Client: What are the two sequences?

Consultant: The target is a SHOCT-like domain-containing protein from Veillonellaceae: MNEQLSNHTLEANKLQAEARSISQEQLQHEVDYVRAQHILQSLFHKGLLSADEFSKITAVNRKTFSPVLAAILPSIP

The starting binder is a nanobody: QVQLVESGGGSVQAGGSLRLSCAASGRTSSILAMAWFRQAPGKERENVAVISVEFGFPYYAESVKGRFTISRDNAKNTVYLQMNSLKPEDTAVYYCAALPYSGGRPSDLNGYKYWGQGTQVTVSS

This is the structural model for those sequences.
């Protein structure tokens, strides 16, 4: 049972580590998402956003930038 | 604020392999992506590969896909370029570069604020 949960985490990490080449356009999407999330995380750390606001804006960022890893690794405040 | 040091360049015959390393030091927490660029004599510097620090997503220029692999060791702040099946047209000075969060486009050399001094790769027929 713990082995099964561990395997799902390992599989997600392997997919990230073994990610194949992405297009130049997709690379730009991933970079833009990371930048937006970095700003969002800074605001959250400073106490300027609630967890609910962080989640809602993260969902907007995922829709706006279409990052590949967002579909595999859920966002966590 | 960030220093980059390349190593691993050298001469090999066509079909051979080399592994380049780029060690980053300083305020590396400001770095969003790391990349390899190369410049052959008389040509413009071109992107070879990019890796995102947070997600580990690699991008490769079409001319190196399937032959080169970029990877990163988070514990050592080091990026590698494994170059297999080398061709004479891969001969160039290879530069490690780092893209800050405030920088530009990840495949555009003008977006990269930090650069190593370069390492020569020579592939003979």
């Amino acid at each position: 049972m713990n082995e099964q949960l561990s395997n799902h985490t390992l599989e997600a990490n392997k997919l990230q580590a073994e990610a194949r080449s992405i297009s130049q356009e997709q690379l730009q999407h991933e970079v833009d998402y990371v930048r937006a999330q970095h700003i969002l995380q800074s605001l959250f750390h400073k106490g300027l956003l609630s967890a609910d606001e962080f989640s809602k804006i993260t969902a907007v960022n995922r829709k706006t930038f279409s990052p590949v890893l967002a579909a595999i690794l859920p966002s966590i405040p | 604020q960030v220093q980059l040091v390349e190593s691993g360049g050298g001469s090999v015959q066509a079909g051979g392999s080399l592994r380049l390393s780029c060690a980053a030091s300083g305020r590396t927490s400001s770095i969003l992506a790391m990349a390899w660029f190369r410049q052959a004599p008389g040509k413009e510097r071109e992107n070879v590969a990019v890796i995102s620090v947070e997600f580990g997503f690699p991008y490769y220029a079409e001319s190196v896909k399937g032959r080169f692999t970029i990877s990163r060791d988070n514990a050592k702040n080091t990026v590698y370029l494994q170059m297999n099946s080398l061709k004479p047209e891969d001969t160039a000075v290879y530069y490690c570069a780092a893209l800050p969060y405030s920088g530009g486009r990840p495949s555009d050399l003008n977006g990269y604020k930090y650069w190593g001094q370069g390492t020569q790769v020579t592939v003979s027929s």

Client: Where does it sit?

Consultant: Mainly along the target helix running from Q24 to H38, with residues numbered sequentially along each chain. The binder's L32, in CDR1, rests on target V31, V34 and R35. CDR2 reaches the target loop around I22 and, farther along, L69. CDR3 surrounds target R35 with backbone hydrogen bonds. All structures and outcomes here are predictions from a structural model, plausible but not checked by measurement.

Client: So if I introduce F55Y+S107N, does predicted binding go down?

Consultant: No, it goes up, and this variant becomes the template, the design we build on and compare against. In CDR2, Y55 keeps the phenylalanine's contact with target V34 but trades L69 for A70 and L73. In CDR3, N107 still lies against target Q24, without the serine's hydrogen bond. The new ring contacts may help, but the two mutations can't be separated.

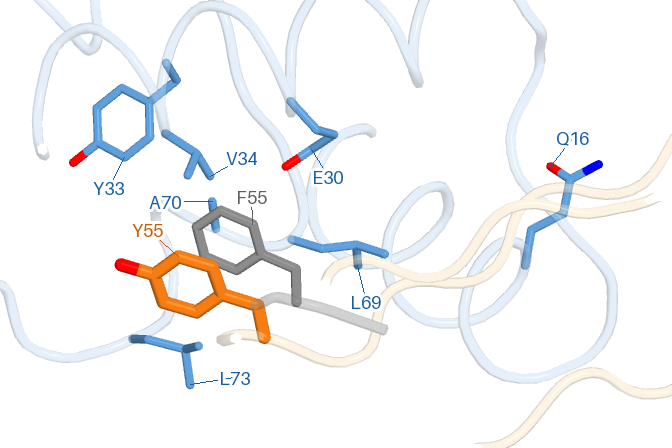
F55Y near target V34, L69, A70 and L73, with the old side chain gray, the new one orange and target residues blue. Throughout, dashed lines are the polar contacts of just the one model drawn; the text counts only contacts that most of the models share.

Client: What does F57S do to predicted affinity?

Consultant: It leaves it about the same, so the template stays. This CDR2 ring rests on target L69, whereas serine touches I22 and hydrogen-bonds to E30. The binder's Y101 also gains contact with target R35. These additions plausibly offset the lost hydrophobic contact.

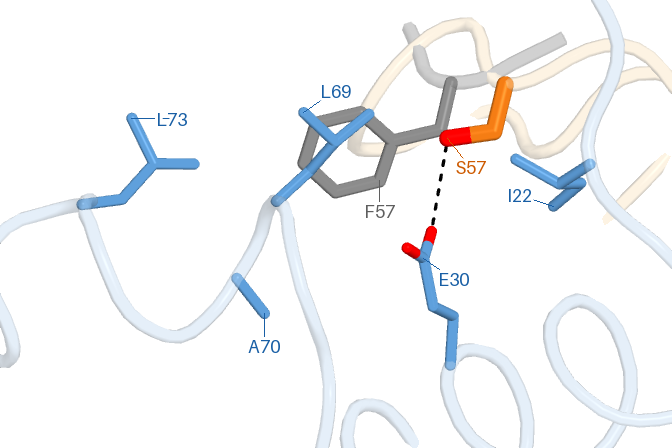
F57S with target I22, E30 and L69.

Client: Is binding predicted to be gained or reduced with L32F+Y59A?

Consultant: Greatly reduced, and the model finds no reliable placement for the variant. Phenylalanine may crowd the spot where leucine meets target V31, V34 and R35. Alanine removes a CDR2 ring that spans target I22, S23, Q24 and L27. Either could be responsible.

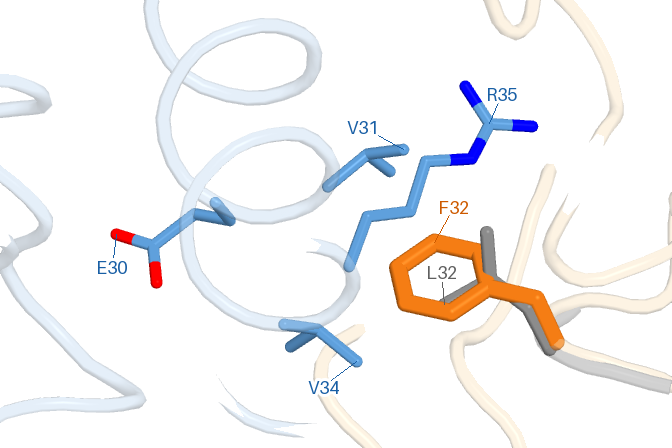
L32F laid onto the earlier design's pose, beside target V31, V34 and R35.

Client: Would F57R+Y59I be expected to bind less well than the template?

Consultant: Yes, far less well, again with no dependable pose. Arginine puts a long, charged chain where a ring meets target L69, and branched isoleucine may not cover the stretch from I22 to L27 as tyrosine does. Both variants lacking the ring at 59 fare badly, though each carries another mutation.

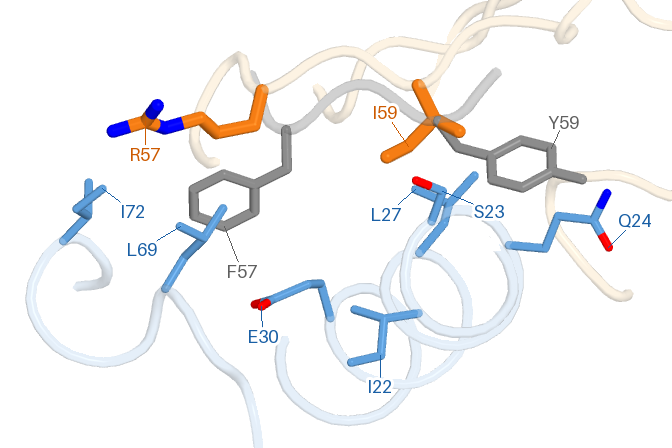
F57R and Y59I with target I22, Q24, L27, E30 and L69.

Client: Compared with the template, does Y55I+Y101E have improved binding in the model?

Consultant: No, binding declines. I55 touches target L69 in place of V34, A70 and L73. In CDR3, E101 keeps the backbone bond to target R35 and the contact with H38, and even adds a hydrogen bond to H38. That bond may not repay the cost of partly burying a charge, or the changed contacts at 55 may be responsible.

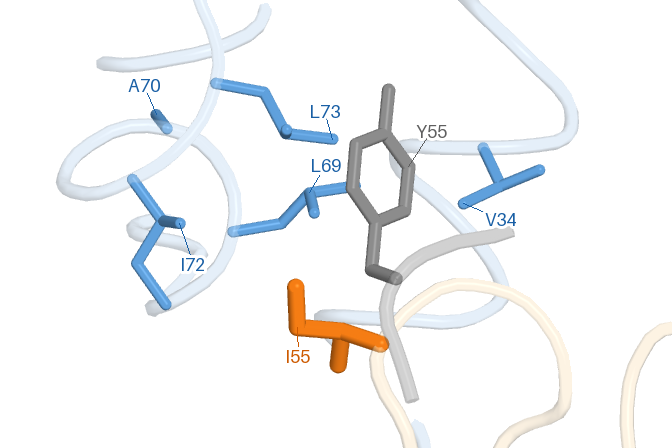
Y55I among target V34, L69, A70 and L73.

Client: If I introduce F57L+P106S, does predicted binding go down?

Consultant: Yes, it drops. L57 keeps target L69 and adds I22 and E30. In CDR3, P106 lies against target L27, Q28 and V31, while serine keeps L27 and hydrogen-bonds to Q28 but loses V31. I suspect proline's rigid, nonpolar ring suits that patch better, although this pair doesn't isolate it.

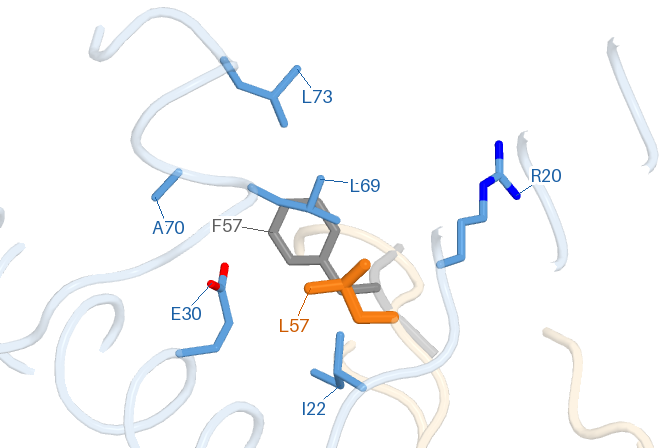
F57L with target I22, E30 and L69.

Client: What does L32D+Y59F do to predicted affinity?

Consultant: It reduces it sharply, leaving no trustworthy pose. Aspartate might seem a partner for target R35, but it also brings a charge up against V31 and V34, where shedding water would be costly. F59 keeps the ring and loses only the hydroxyl. On chemistry alone, aspartate is the likelier cause.

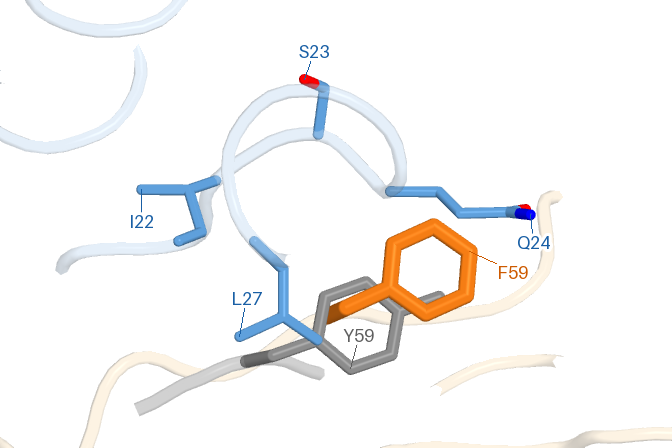
Y59F beside target I22, S23, Q24 and L27.

Client: Is binding predicted to be gained or reduced with P58S?

Consultant: Gained, and this becomes the template. In CDR2, proline only grazes target S21 and I22, and serine only grazes R20 and I22, so those contacts don't explain it. Removing proline frees the backbone and supplies an amide hydrogen, which may help the loop settle. In this template, the neighboring F57 lies against target L27, E30, V34, L69 and A70.

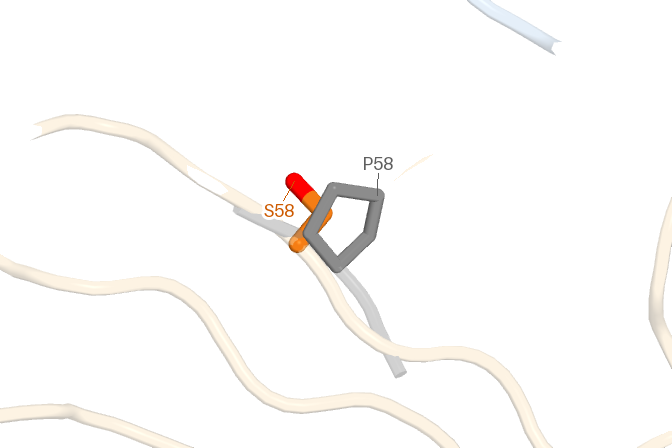
P58S, with no target residue close enough to be drawn.

Client: Would E54A be expected to bind less well than the template?

Consultant: Yes, less well. This CDR2 glutamate merely brushes target Q41, and alanine makes no steady contact. The effect may be indirect: the binder's L32 loses target V34, and F57 loses L27 and V34. Binder F57 and S58 gain contacts with target I22, and Y101 with R35, but apparently these don't compensate.

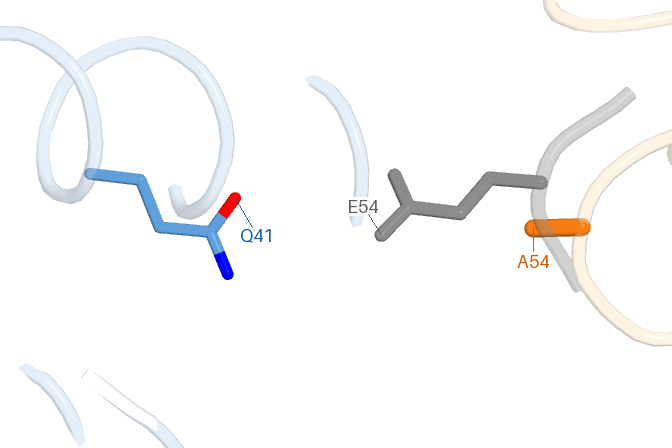
E54A near target Q41.

Client: Compared with the template, does L32I+Y59F have improved binding in the model?

Consultant: No, binding declines. I32 retains target V31, V34 and R35, but F59 loses I22. Nearby, the binder's F57 leaves target L27 and V34 for I22 and V68, and Y55 trades A70 for L69. The missing hydroxyl may matter. The drop is smaller than with L32D+Y59F, which fits a preference for a nonpolar residue at 32, though the templates also differ at 58.

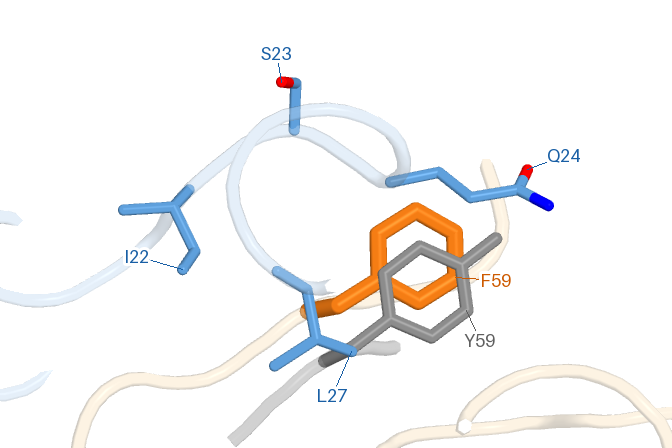
Y59F with target I22, S23, Q24 and L27.

Client: If I introduce L32I+F57S, does predicted binding go down?

Consultant: No, it holds about steady, and the template stays. I32 keeps leucine's partners, while S57 exchanges the ring's broad contact for a touch on target I22 and a hydrogen bond to E30. The pose shifts: binder E54 reaches target V34, Y55 reaches L69, and S58 bonds backbone to backbone with I22, which Y59 releases. Gains and losses seem to balance.

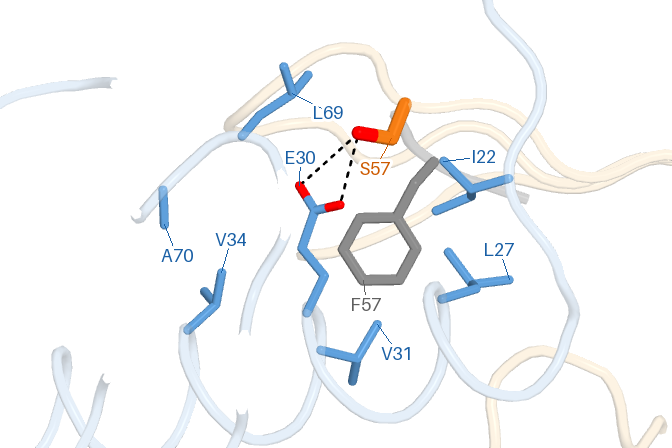
F57S among target I22, L27, E30, V34 and L69.

Client: What does S52V+F57S do to predicted affinity?

Consultant: It leaves it much the same, so neither mutation is kept. In CDR2, S52 has no steady target contact, and valine only skims L27, V31 and V34. S57 again bonds to target E30. Binder Y59 loses target I22, but S58 forms backbone bonds with R20 and I22, and Y101 gains R35. Valine seems to add little.

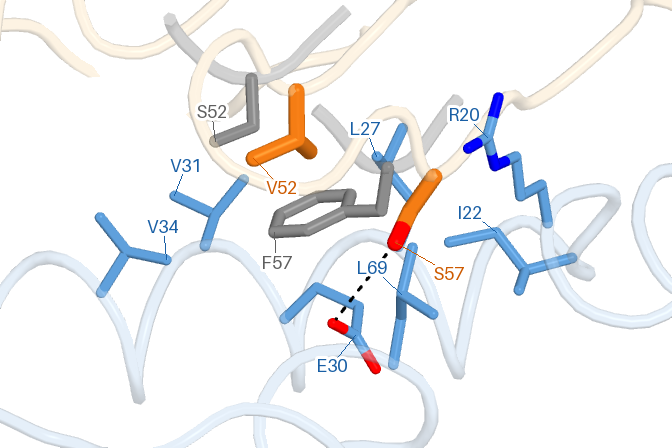
S52V and F57S with target I22, L27, E30, V31 and V34.

Client: Is binding predicted to be gained or reduced with Y55G+F57S?

Consultant: Reduced. Glycine gives up the tyrosine's hold on target V34, A70 and L73, keeping only faint contact with L69 and L73. S57 touches target I22 without bonding to E30. Binder L32 loses target V34 and Y59 loses I22, while S58 gains I22 and Y101 gains R35. Removing both rings probably leaves too little to cover the hydrophobic surface.

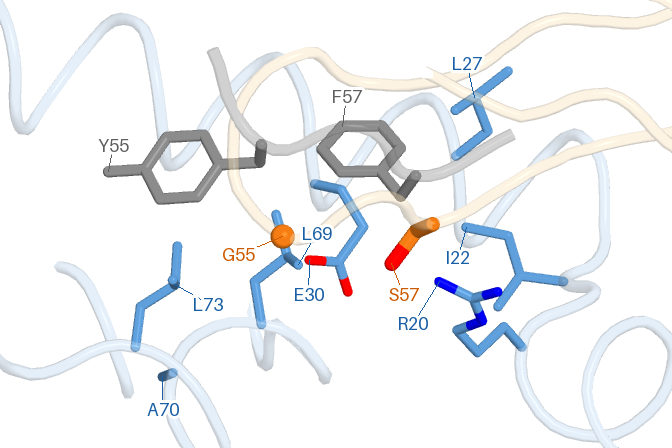
Y55G and F57S with target I22, E30, L69, A70 and L73.

Client: Would L32Q+V50L be expected to bind less well than the template?

Consultant: Yes, far less well, and no convincing pose emerges. Glutamine brings a polar amide to target V31 and V34. In CDR2, V50 already touches target L27, so a longer leucine may crowd it. Their shares of the loss are unknown.

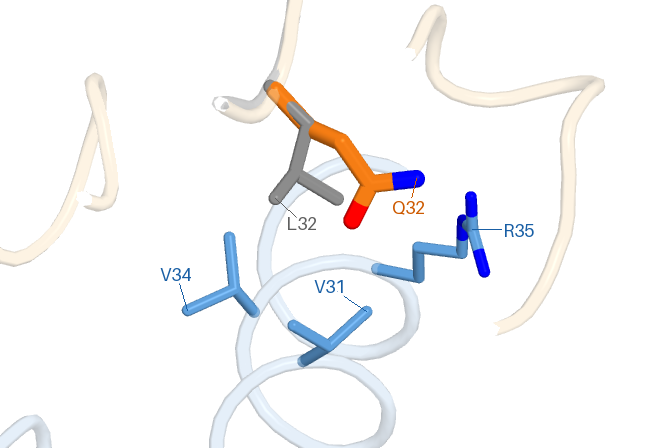
L32Q laid onto the earlier design's pose, beside target V31, V34 and R35.

Client: Compared with the template, does L99G+P100K have improved binding in the model?

Consultant: No, binding declines steeply, and the binder can't be placed reliably. In CDR3, L99 has only slight contact with target V31 and R35, while P100's backbone bonds to R35. Glycine and lysine could loosen the loop that holds this arginine, and lysine adds a like charge near it.

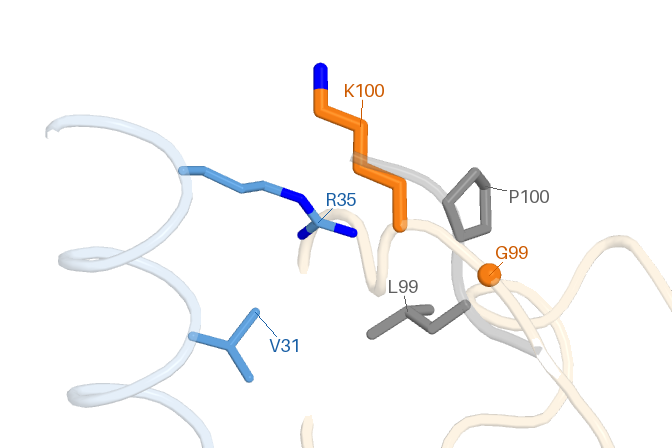
L99G and P100K laid onto the earlier design's pose, near target V31 and R35.

Client: If I introduce Y101F+G103L, does predicted binding go down?

Consultant: Yes, it drops. F101 still meets target V34 and H38, and both positions keep their backbone bonds to R35, so the local contacts don't explain it. Leucine may strain a turn that suits glycine. Farther off, binder F57 loses target L27, V34 and A70, while S58 gains a backbone bond with I22.

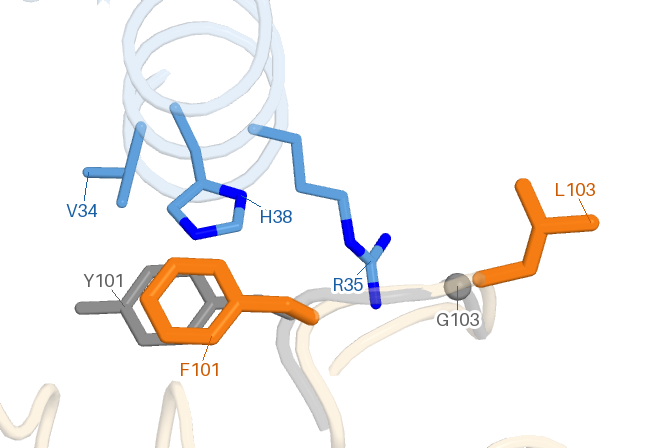
Y101F and G103L with target V34, R35 and H38, the old binder laid onto the new pose.

Client: What does L32I+Y55G do to predicted affinity?

Consultant: It raises it, and this becomes the template. I32 keeps target V31, V34 and R35. G55 gives up the ring contacts, but its backbone now bonds to target R20. Binder E54 reaches target L69, and F57 moves from L27, V34 and A70 toward I22 and V68. Glycine may let CDR2 resettle, provided F57 remains to cover the hydrophobic surface, which would fit the loss with Y55G+F57S. Neither mutation appears alone, so the credit stays with the pair.

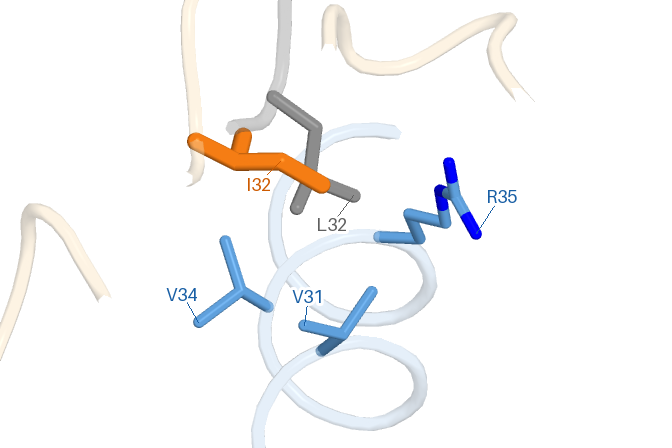
L32I against target V31, V34 and R35.

Client: Is binding predicted to be gained or reduced with P106Y?

Consultant: Greatly reduced, with no credible pose. As a lone mutation, it shows that this position matters. Proline fits against target L27, Q28 and V31, and tyrosine is probably too large there, besides removing a restraint on CDR3.

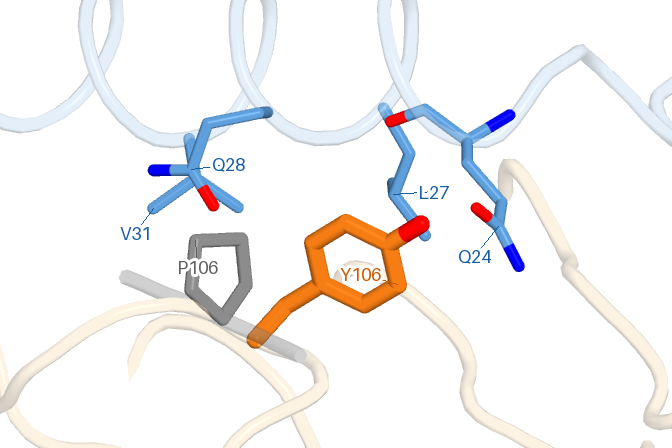
P106Y beside target Q24, L27, Q28 and V31.

Client: Which design comes out best overall?

Consultant: The one carrying L32I+F55G+P58S+S107N. It is predicted to bind far better than the starting nanobody, with moderate confidence in the modelled interface.

Its sequence is: QVQLVESGGGSVQAGGSLRLSCAASGRTSSIIAMAWFRQAPGKERENVAVISVEGGFSYYAESVKGRFTISRDNAKNTVYLQMNSLKPEDTAVYYCAALPYSGGRPNDLNGYKYWGQGTQVTVSS

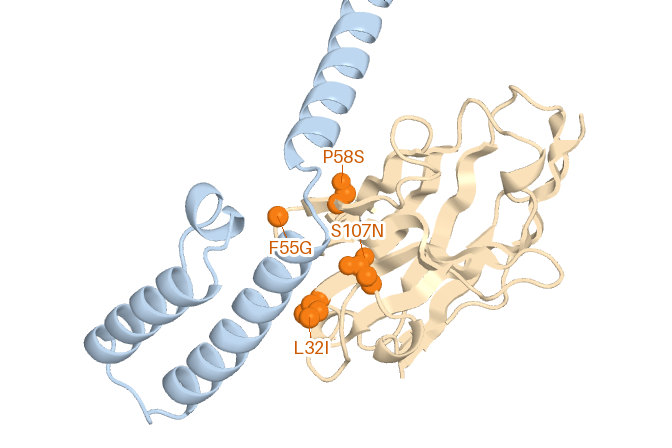
The whole final complex, with the target pale blue, the binder pale orange and side chains that differ from the start as orange spheres.

Client: So what does this target want from a binder?

Consultant: Along the helix, the predictions favor compact nonpolar side chains: leucine or isoleucine at binder position 32 against target V31 and V34, valine at 50 against L27, and proline at 106 against L27, Q28 and V31. They favor a CDR3 whose P100, Y101, G103 and G104 offer backbone bonds to target R35, with the tyrosine ring on V34 and H38.

In CDR2, they favor serine at 58 and, alongside I32 and F57, glycine at 55, making backbone bonds to target R20 and I22. F57 then covers target I22, V68, L69 and I72, while Y59 and CDR3's N107 meet Q24. Serine at 57 is tolerated while Y55 is present.

The predictions argue against alanine at 54, tyrosine at 106 and removing the rings at 55 and 57 together. Less certainly, since these come from paired mutations, they disfavor polar or aromatic residues at 32, replacing Y59, and disturbing the loop around target R35.